Mutations in a nanobody designed against diadenosine polyphosphate hydrolase

The target is a bacterial diadenosine polyphosphate hydrolase: MNCPFCKINNVILETPLFKVIRDKYPVAPGHTLIIPKRHAVTYFDLTGEEVDELWTMVGEIKVGLDNEFEPDGYNVGFNVGETAGQTVMHCHIHIIPRYSGDMEDPRGGVRGVIPDKQKY

The starting nanobody, numbered sequentially and not by an antibody scheme, is: QVQLVESGGGLVQAGGSLRLSCAASGAKSAFFIRTWFRQAPGKEREFVAAVLILSGITTYLPSVKGRFTISRDNAKNTVYLQMSSLKPEDTAVYYCGGGTIFFSAGSYDGAYWGQGTQVTVSS

Backbone model:
């Protein structure tokens, strides 16, 4: 198995159940991935313990990103399945810092996964 | 303006114990993650242990897991490394760190470090 997320060596934080890296192709400064050590395919394959640790980590990582980058906001999310744009079949949660002016009209947020439907 | 001060190092016989302390002070010294690294002569700096301050989640270098314990006293802005069953290969200068993001791989972006404290384990 040649999974890019099973063998991560450049981690910025490691916990009992997770490794954390900066995204190799960041959409914004500080774009961060939280990746389970176990090869779980999607968020919904995580155990209860993994889910609890994940969301605790999101809060801790947000504090670290606040200190390092001082962003104005965040989008946090994940993709499940090829239809939703998942390309690596090893679960990874995105934390994407946002900065005032980084797009012309950010209203709608995650609705922008279908660009024509972002605004309502 | 941020200061990290290690203490508690010294000479100890193999099988012995030591407790290292690292006090942080100064503006913005309330870090979200605190760490211990070590560096033996002629070797690269090596991750030892970390604790996330809010949750208390800890991570250890495999060779010290079960022998070393990292802990925190948030009221004193201090972290500890309790070292037990010490071996000669644990001999090193021990550095504490704090910052925005910490790495098991040794990246130091946004990190603050102390001056280090020597631990020497005799056989």
């Amino acid at each position: 198995m040649n999974c890019p997320f099973c063998k991560i060596n450049n981690v910025i934080l490691e916990t009992p159940l997770f490794k954390v890296i900066r995204d190799k192709y960041p959409v914004a400064p500080g774009h961060t991935l939280i990746i389970p050590k176990r090869h779980a395919v999607t968020y919904f394959d995580l155990t209860g313990e993994e889910v609890d640790e994940l969301w605790t980590m999101v809060g801790e990582i947000k504090v670290g990103l606040d200190n390092e980058f001082e962003p104005d906001g965040y989008n946090v999310g994940f993709n499940v399945g090829e239809t939703a744009g998942q390309t690596v079949m090893h679960c990874h949660i995105h934390i994407i810092p946002r900065y005032s002016g980084d797009m012309e009209d950010p209203r709608g947020g995650v609705r922008g996964v279908i660009p024509d439907k972002q605004k309502y | 303006q941020v200061q990290l001060v290690e203490s508690g190092g010294g000479l100890v016989q193999a099988g012995g114990s030591l407790r290292l302390s690292c006090a942080a002070s100064g503006a913005k010294s309330a870090f979200f993650i605190r760490t211990w690294f070590r560096q033996a002569p002629g070797k690269e700096r090596e991750f030892v242990a970390a604790v996330l301050i809010l949750s208390g989640i800890t991570t250890y270098l495999p060779s010290v897991k079960g022998r070393f314990t990292i802990s925190r006293d948030n009221a004193k802005n201090t972290v500890y490394l309790q070292m037990s069953s010490l071996k000669p290969e644990d001999t090193a200068v021990y550095y504490c760190g704090g910052g925005t993001i910490f790495f098991s791989a040794g990246s130091y972006d946004g990190a603050y470090w102390g001056q280090g404290t020597q631990v020497t384990v005799s056989s």

All structures and effects of mutations described here come from computation, and none has been measured in the laboratory.

The first candidate changes F to P at position 32, in CDR1, where the aromatic ring lies against G64 of a target helix. Predicted affinity decreases, and the starting design remains the reference, the best design so far. The variant cannot be placed reliably on the target. Proline both removes the aromatic surface and restricts the backbone, and either change could be responsible.

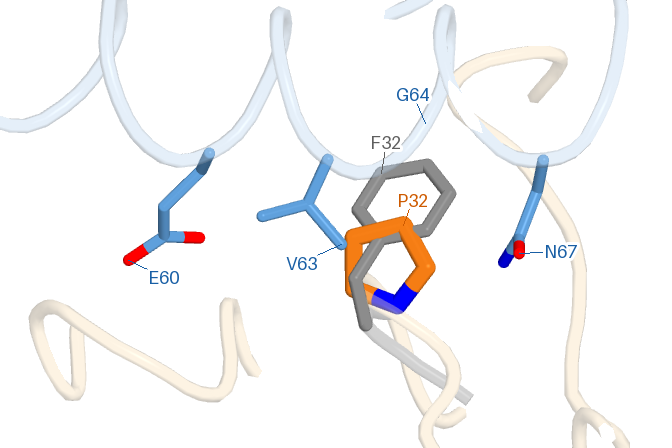
F to P at position 32 is shown with the old side chain in gray, the new one in orange, and target residues E60, V63, G64 and N67 in blue. Only one of the repeated predictions is pictured each time, with dashes for its possible hydrogen bonds; only those that persist from model to model count as bonds in the text.

The second candidate combines L to F at position 52, in CDR2, with I to G at position 101, in CDR3. L52 rests on target L13 and E60, while I101 only grazes target E68. The pair is predicted to diminish binding and is discarded. No dependable model of the complex emerges. The ring may crowd the leucine's site, or glycine may make CDR3 too flexible.

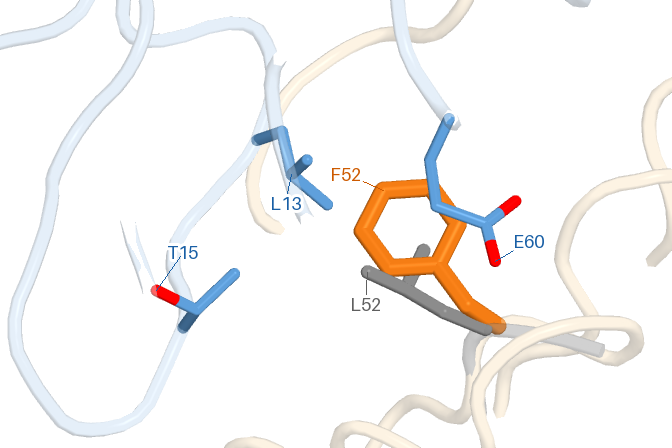
L to F at position 52 is shown beside target L13, T15 and E60.

Next come L to R at position 54, in CDR2, and F to L at position 102, in CDR3. L54 lies against target E60 and hydrogen bonds to it through the backbone, whereas F102 hardly reaches target I12 and L13. The result is a predicted gain, and this candidate becomes the reference. R54 keeps both interactions with E60 and extends to target V63, while L102 settles against target I12 and L65. Leucine may fit this nonpolar patch more easily than a ring, and arginine brings a positive charge near a glutamate, but their contributions cannot be separated.

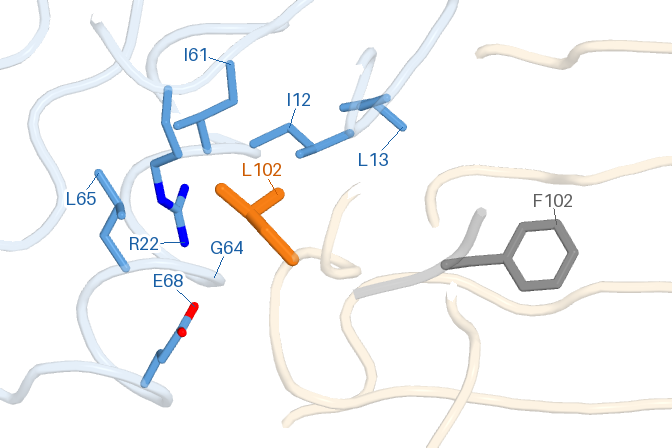
F to L at position 102 is shown near target I12, L13, I61 and L65, with the old binder superimposed on the new pose.

The fourth candidate changes F to L at position 32, where the ring now touches target E60 and G64. The modelled interaction gets stronger, and the mutation is carried forward. L32 sits against target V63 instead, while binder L102 loses its contacts with target I12 and L65. Pairing leucine with valine plausibly gives a better hydrophobic fit on the helix, although the contacts alone do not show why this outweighs the losses.

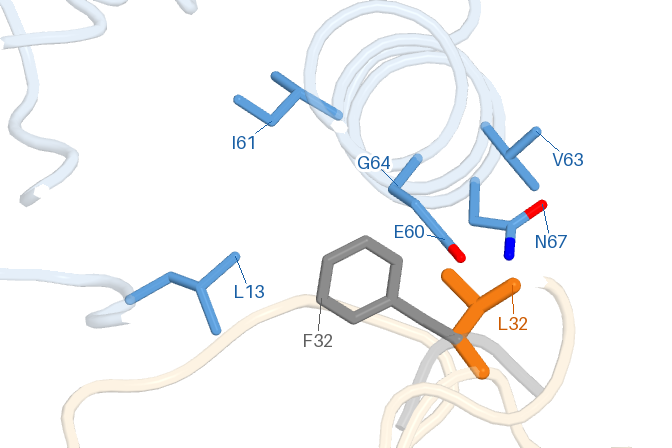
F to L at position 32 is shown with target residues including E60, V63, G64 and N67.

The fifth candidate pairs S to G at position 55, in CDR2, with F to T at position 103, in CDR3. S55 lies against target E60 and hydrogen bonds to it through both backbone and side chain, and F103 shares a backbone hydrogen bond with target I12. There is a large predicted loss, so the reference stands. The variant has no well-defined position on the target. Removing the serine hydroxyl is a likely cause, though the smaller, branched threonine may also disturb CDR3.

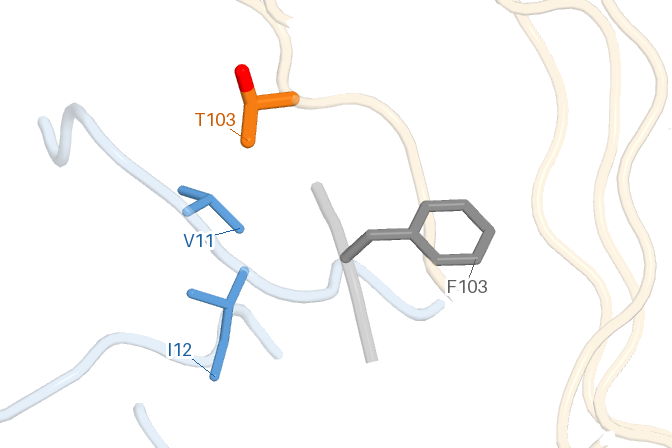
F to T at position 103 is shown beside target V11 and I12, with the variant superimposed on the earlier design's pose.

The sixth candidate alters CDR3 with T to E at position 100 and S to M at position 104. The backbone of T100 hydrogen bonds to target N67. S104 touches target I12, pairs with its backbone, and also hydrogen bonds to the backbone of target V11. Predicted affinity increases, and both mutations enter the reference. E100 retains the bond to N67. M104 gives up the bond to V11 but keeps the backbone pairing with I12 and lies along target L13 and E14. The added packing seems the likelier source of the gain, although neither mutation is tested alone.

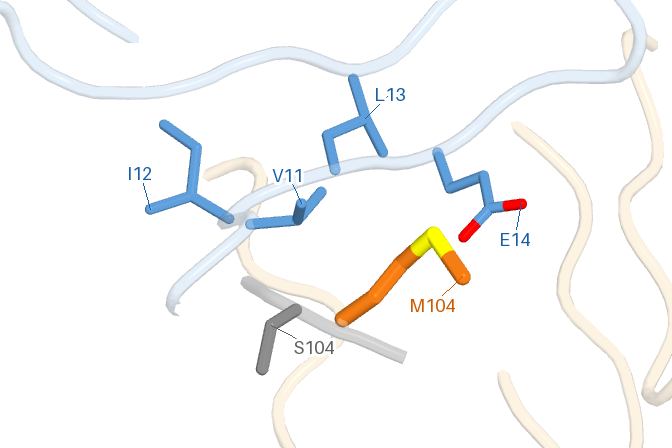
S to M at position 104 is shown along target V11, I12, L13 and E14.

In the seventh candidate, L to E at position 32 accompanies F to T at position 103. In the reference, L32 contacts target V63 and F103 rests on target I12. Together the mutations are predicted to be very harmful, and neither is kept. The complex cannot be modelled with confidence. A carboxylate would be a poor partner for valine and might be repelled by target E60. Threonine at position 103 now figures in two large predicted losses, but each time beside another plausible cause.

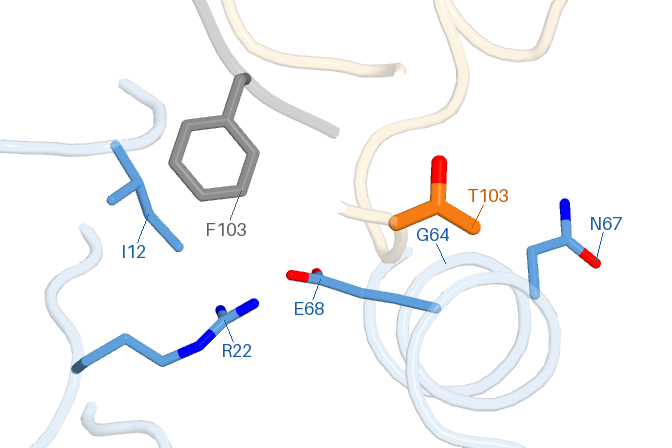
F to T at position 103 is shown near target I12, R22, N67 and E68, with the variant overlaid on the earlier design's pose.

The eighth candidate carries one mutation, R to W at position 54. In the current reference, the arginine makes only glancing contact with target E60 and V63. The modelled interaction gets much weaker, and arginine stays. No reliable binding arrangement is found, and such light contacts do not explain so large an effect. Since both leucine and arginine are accommodated here, the rigid bulk of the indole may be the difficulty.

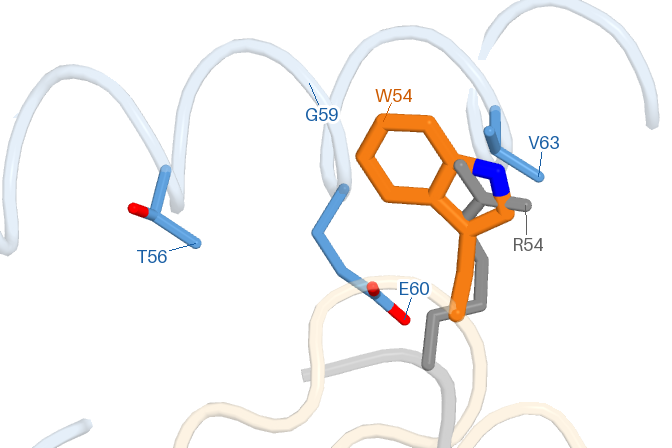
R to W at position 54 is shown beside target T56, G59, E60 and V63.

The ninth candidate changes T to I at position 59, in CDR2. The threonine touches target E14 and hydrogen bonds to its backbone. Predicted affinity decreases sharply, leaving the reference as it is. The variant's placement is too uncertain to assign contacts. Isoleucine is branched like threonine but is larger and has no hydroxyl, which suggests that the hydrogen bond to the target strand matters more here than extra nonpolar surface.

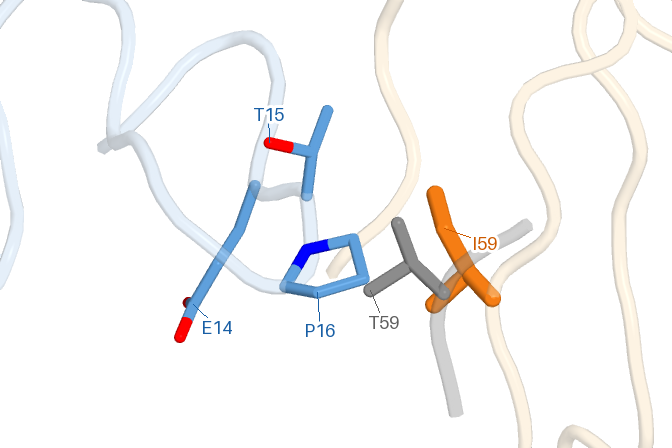
T to I at position 59 is shown next to target E14, T15 and P16.

The tenth candidate touches every CDR, with L to A at position 32, I to L at position 57 and F to Y at position 103. L32 contacts target V63, I57 lies against target T15 and T56, and F103 meets target I12. The combination is predicted to diminish binding greatly and is set aside. It yields no trustworthy complex. Alanine may be too short to reach V63, and leucine may have the wrong shape for the two threonines, but no single mutation can be blamed.

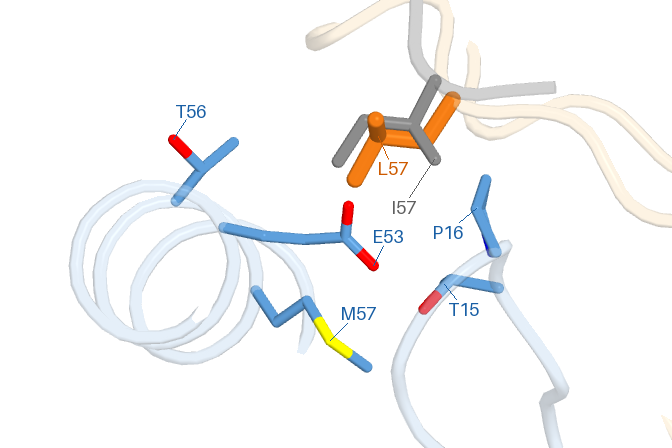
I to L at position 57 is shown among target T15, P16, E53, T56 and M57.

The eleventh candidate brings together T to A at position 58 in CDR2, and F to E at position 103 and A to F at position 105 in CDR3. T58 just brushes target P16, F103 rests on target I12, and A105 scarcely reaches target V11 and I12. This set is predicted to boost binding and becomes the reference. A58 remains at the fringe of P16, E103 still contacts I12, and F105 now presses against V11. The new hydrophobic contact is a reasonable explanation, though it is not isolated. Position 103 can evidently meet I12 without a ring.

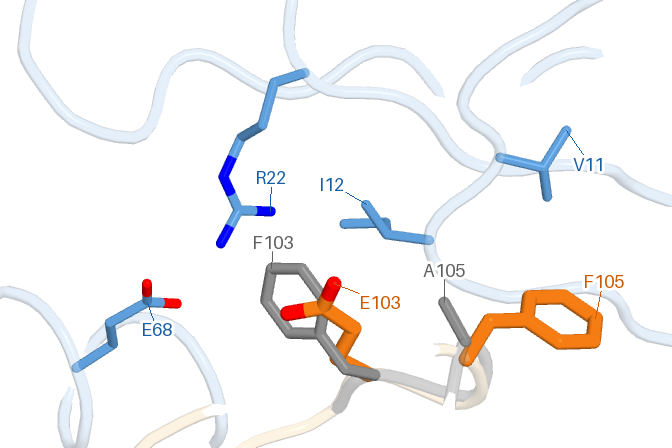
F to E at position 103 and A to F at position 105 are shown with target V11, I12, R22 and E68.

The twelfth candidate has S to E at position 55 and E to H at position 103. S55 still holds target E60 through packing and its backbone and side-chain hydrogen bonds, while E103 lies on target I12. A large predicted loss follows, and both mutations are dropped. The model gives no settled orientation for the binder. Glutamate at position 55 would replace a hydrogen-bond donor with a negative charge directly beside E60, which seems the likelier cause, although histidine may contribute.

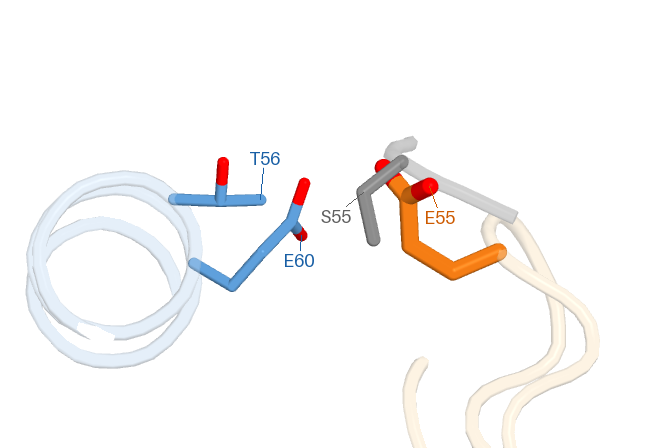
S to E at position 55 is shown beside target T56 and E60.

The thirteenth candidate changes L to N at position 102 and E to R at position 103. By now L102 sits among target L13, E60 and I61, and E103 contacts target I12. The modelled interaction gets weaker, so the reference is retained. N102 moves against I12, which R103 only skims. Binder I101 shifts from target E68 to L13 and E60, and binder E100 loses its backbone hydrogen bond to target N67. One reading is that polar asparagine leaves the leucine's largely nonpolar site, and the loop rearranges as I101 takes its place. Arginine may also be unwelcome near target R22.

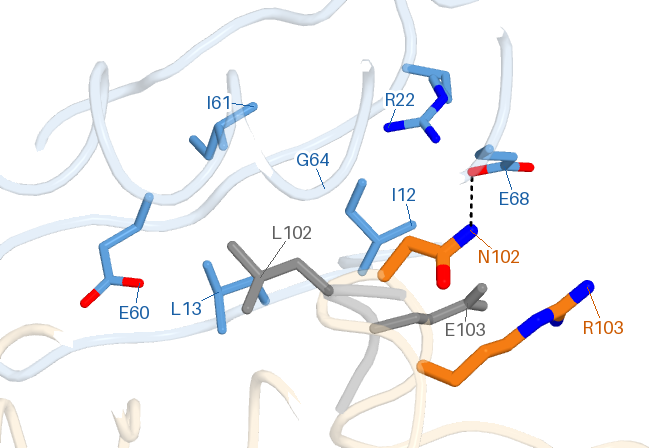
L to N at position 102 and E to R at position 103 are shown with target residues including I12, L13, R22, E60, I61 and E68.

The fourteenth candidate exchanges isomers in CDR2, with L to I at position 52 and I to L at position 57. L52 touches target E60, and I57 contacts target T15, P16 and T56. The exchange is predicted to be strongly harmful and is not adopted. No convincing bound structure results. Because size and hydrophobicity hardly change, the position of the side-chain branch probably matters at one or both sites. Leucine at position 57 also appears in the tenth candidate, which casts suspicion on it without isolating it.

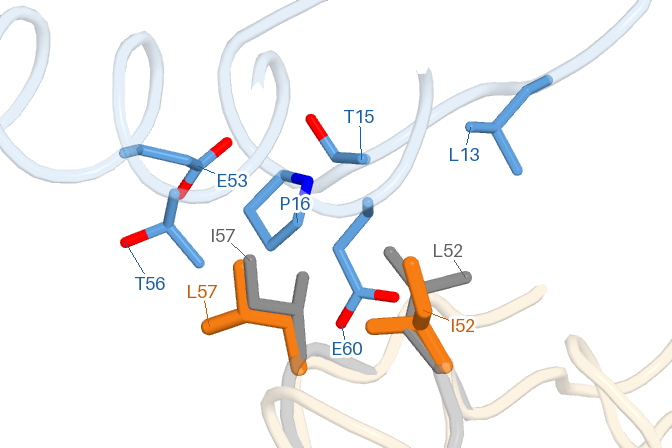
I to L at position 57 and L to I at position 52 are shown near target L13, T15, P16, T56 and E60, with the variant superimposed on the earlier design's pose.

The fifteenth candidate combines A to M at position 58 with E to Y at position 103. A58 is in marginal contact with target P16, and E103 lies against target I12. Predicted affinity increases, and both mutations are kept. M58 is no more engaged with P16 than alanine is. Y103 retains the contact with I12, adds one with target E68, and hydrogen bonds to target R22 and E68, while binder I101 gains contact with target N67. Tyrosine probably suits this mixed site by offering a ring to the isoleucine and a hydroxyl to the charged pair, although a role for methionine is not excluded. The predicted loss in the tenth candidate, which also contains Y103, may therefore stem from its other mutations or its different background.

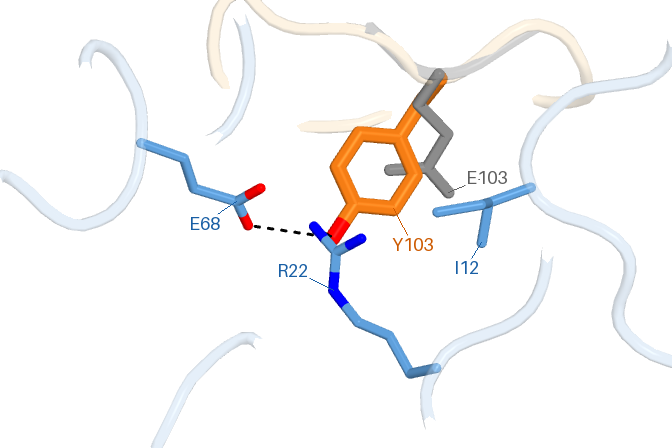
E to Y at position 103 is shown with target I12, R22 and E68.

This candidate is the best design overall, with a confidently modelled interface and a large predicted gain over the starting nanobody. Its sequence is: QVQLVESGGGLVQAGGSLRLSCAASGAKSAFLIRTWFRQAPGKEREFVAAVLIRSGIMTYLPSVKGRFTISRDNAKNTVYLQMSSLKPEDTAVYYCGGGEILYMFGSYDGAYWGQGTQVTVSS

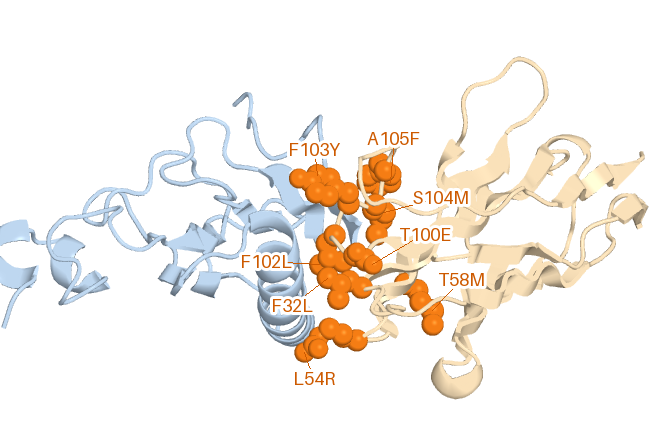
The whole final complex is shown with the target in pale blue, the binder in pale orange, and the side chains that differ from the start as orange spheres.

Taken together, the predictions favor a binder that holds both the target segment from V11 to T15 and the helix from T56 to E68. In CDR2, they favor small hydroxyl-bearing residues at positions 55 and 59, where serine hydrogen bonds to target E60 and threonine to the backbone of target E14. Alongside these, binder L52 and I57 supply aliphatic side chains whose exact shape appears to matter at one site or both. Target V63 is covered by R54 and by L32 of CDR1, where leucine is preferred to phenylalanine and proline is disfavored.

In CDR3, backbone hydrogen bonds link binder E100 to target N67 and binder M104 to target I12. Around them the predictions favor hydrophobic side chains, with I101 against target N67 and E68, L102 against target L13 and I61, M104 along target L13 and E14, and F105 on target V11 and E14. Position 103 accepts more than one kind of residue, but tyrosine engages target I12, R22 and E68 at once. Position 58 makes little contact with any residue tried there.

The clearest things to avoid are proline at binder position 32, tryptophan at 54 and isoleucine at 59, each predicted to be harmful alone. With less certainty, because the mutations come in combinations, the predictions also argue against acidic residues at positions 32 and 55 near target E60, removal of the hydroxyl at 55, altered shapes at 52 and 57, a polar residue at 102, and threonine at 103.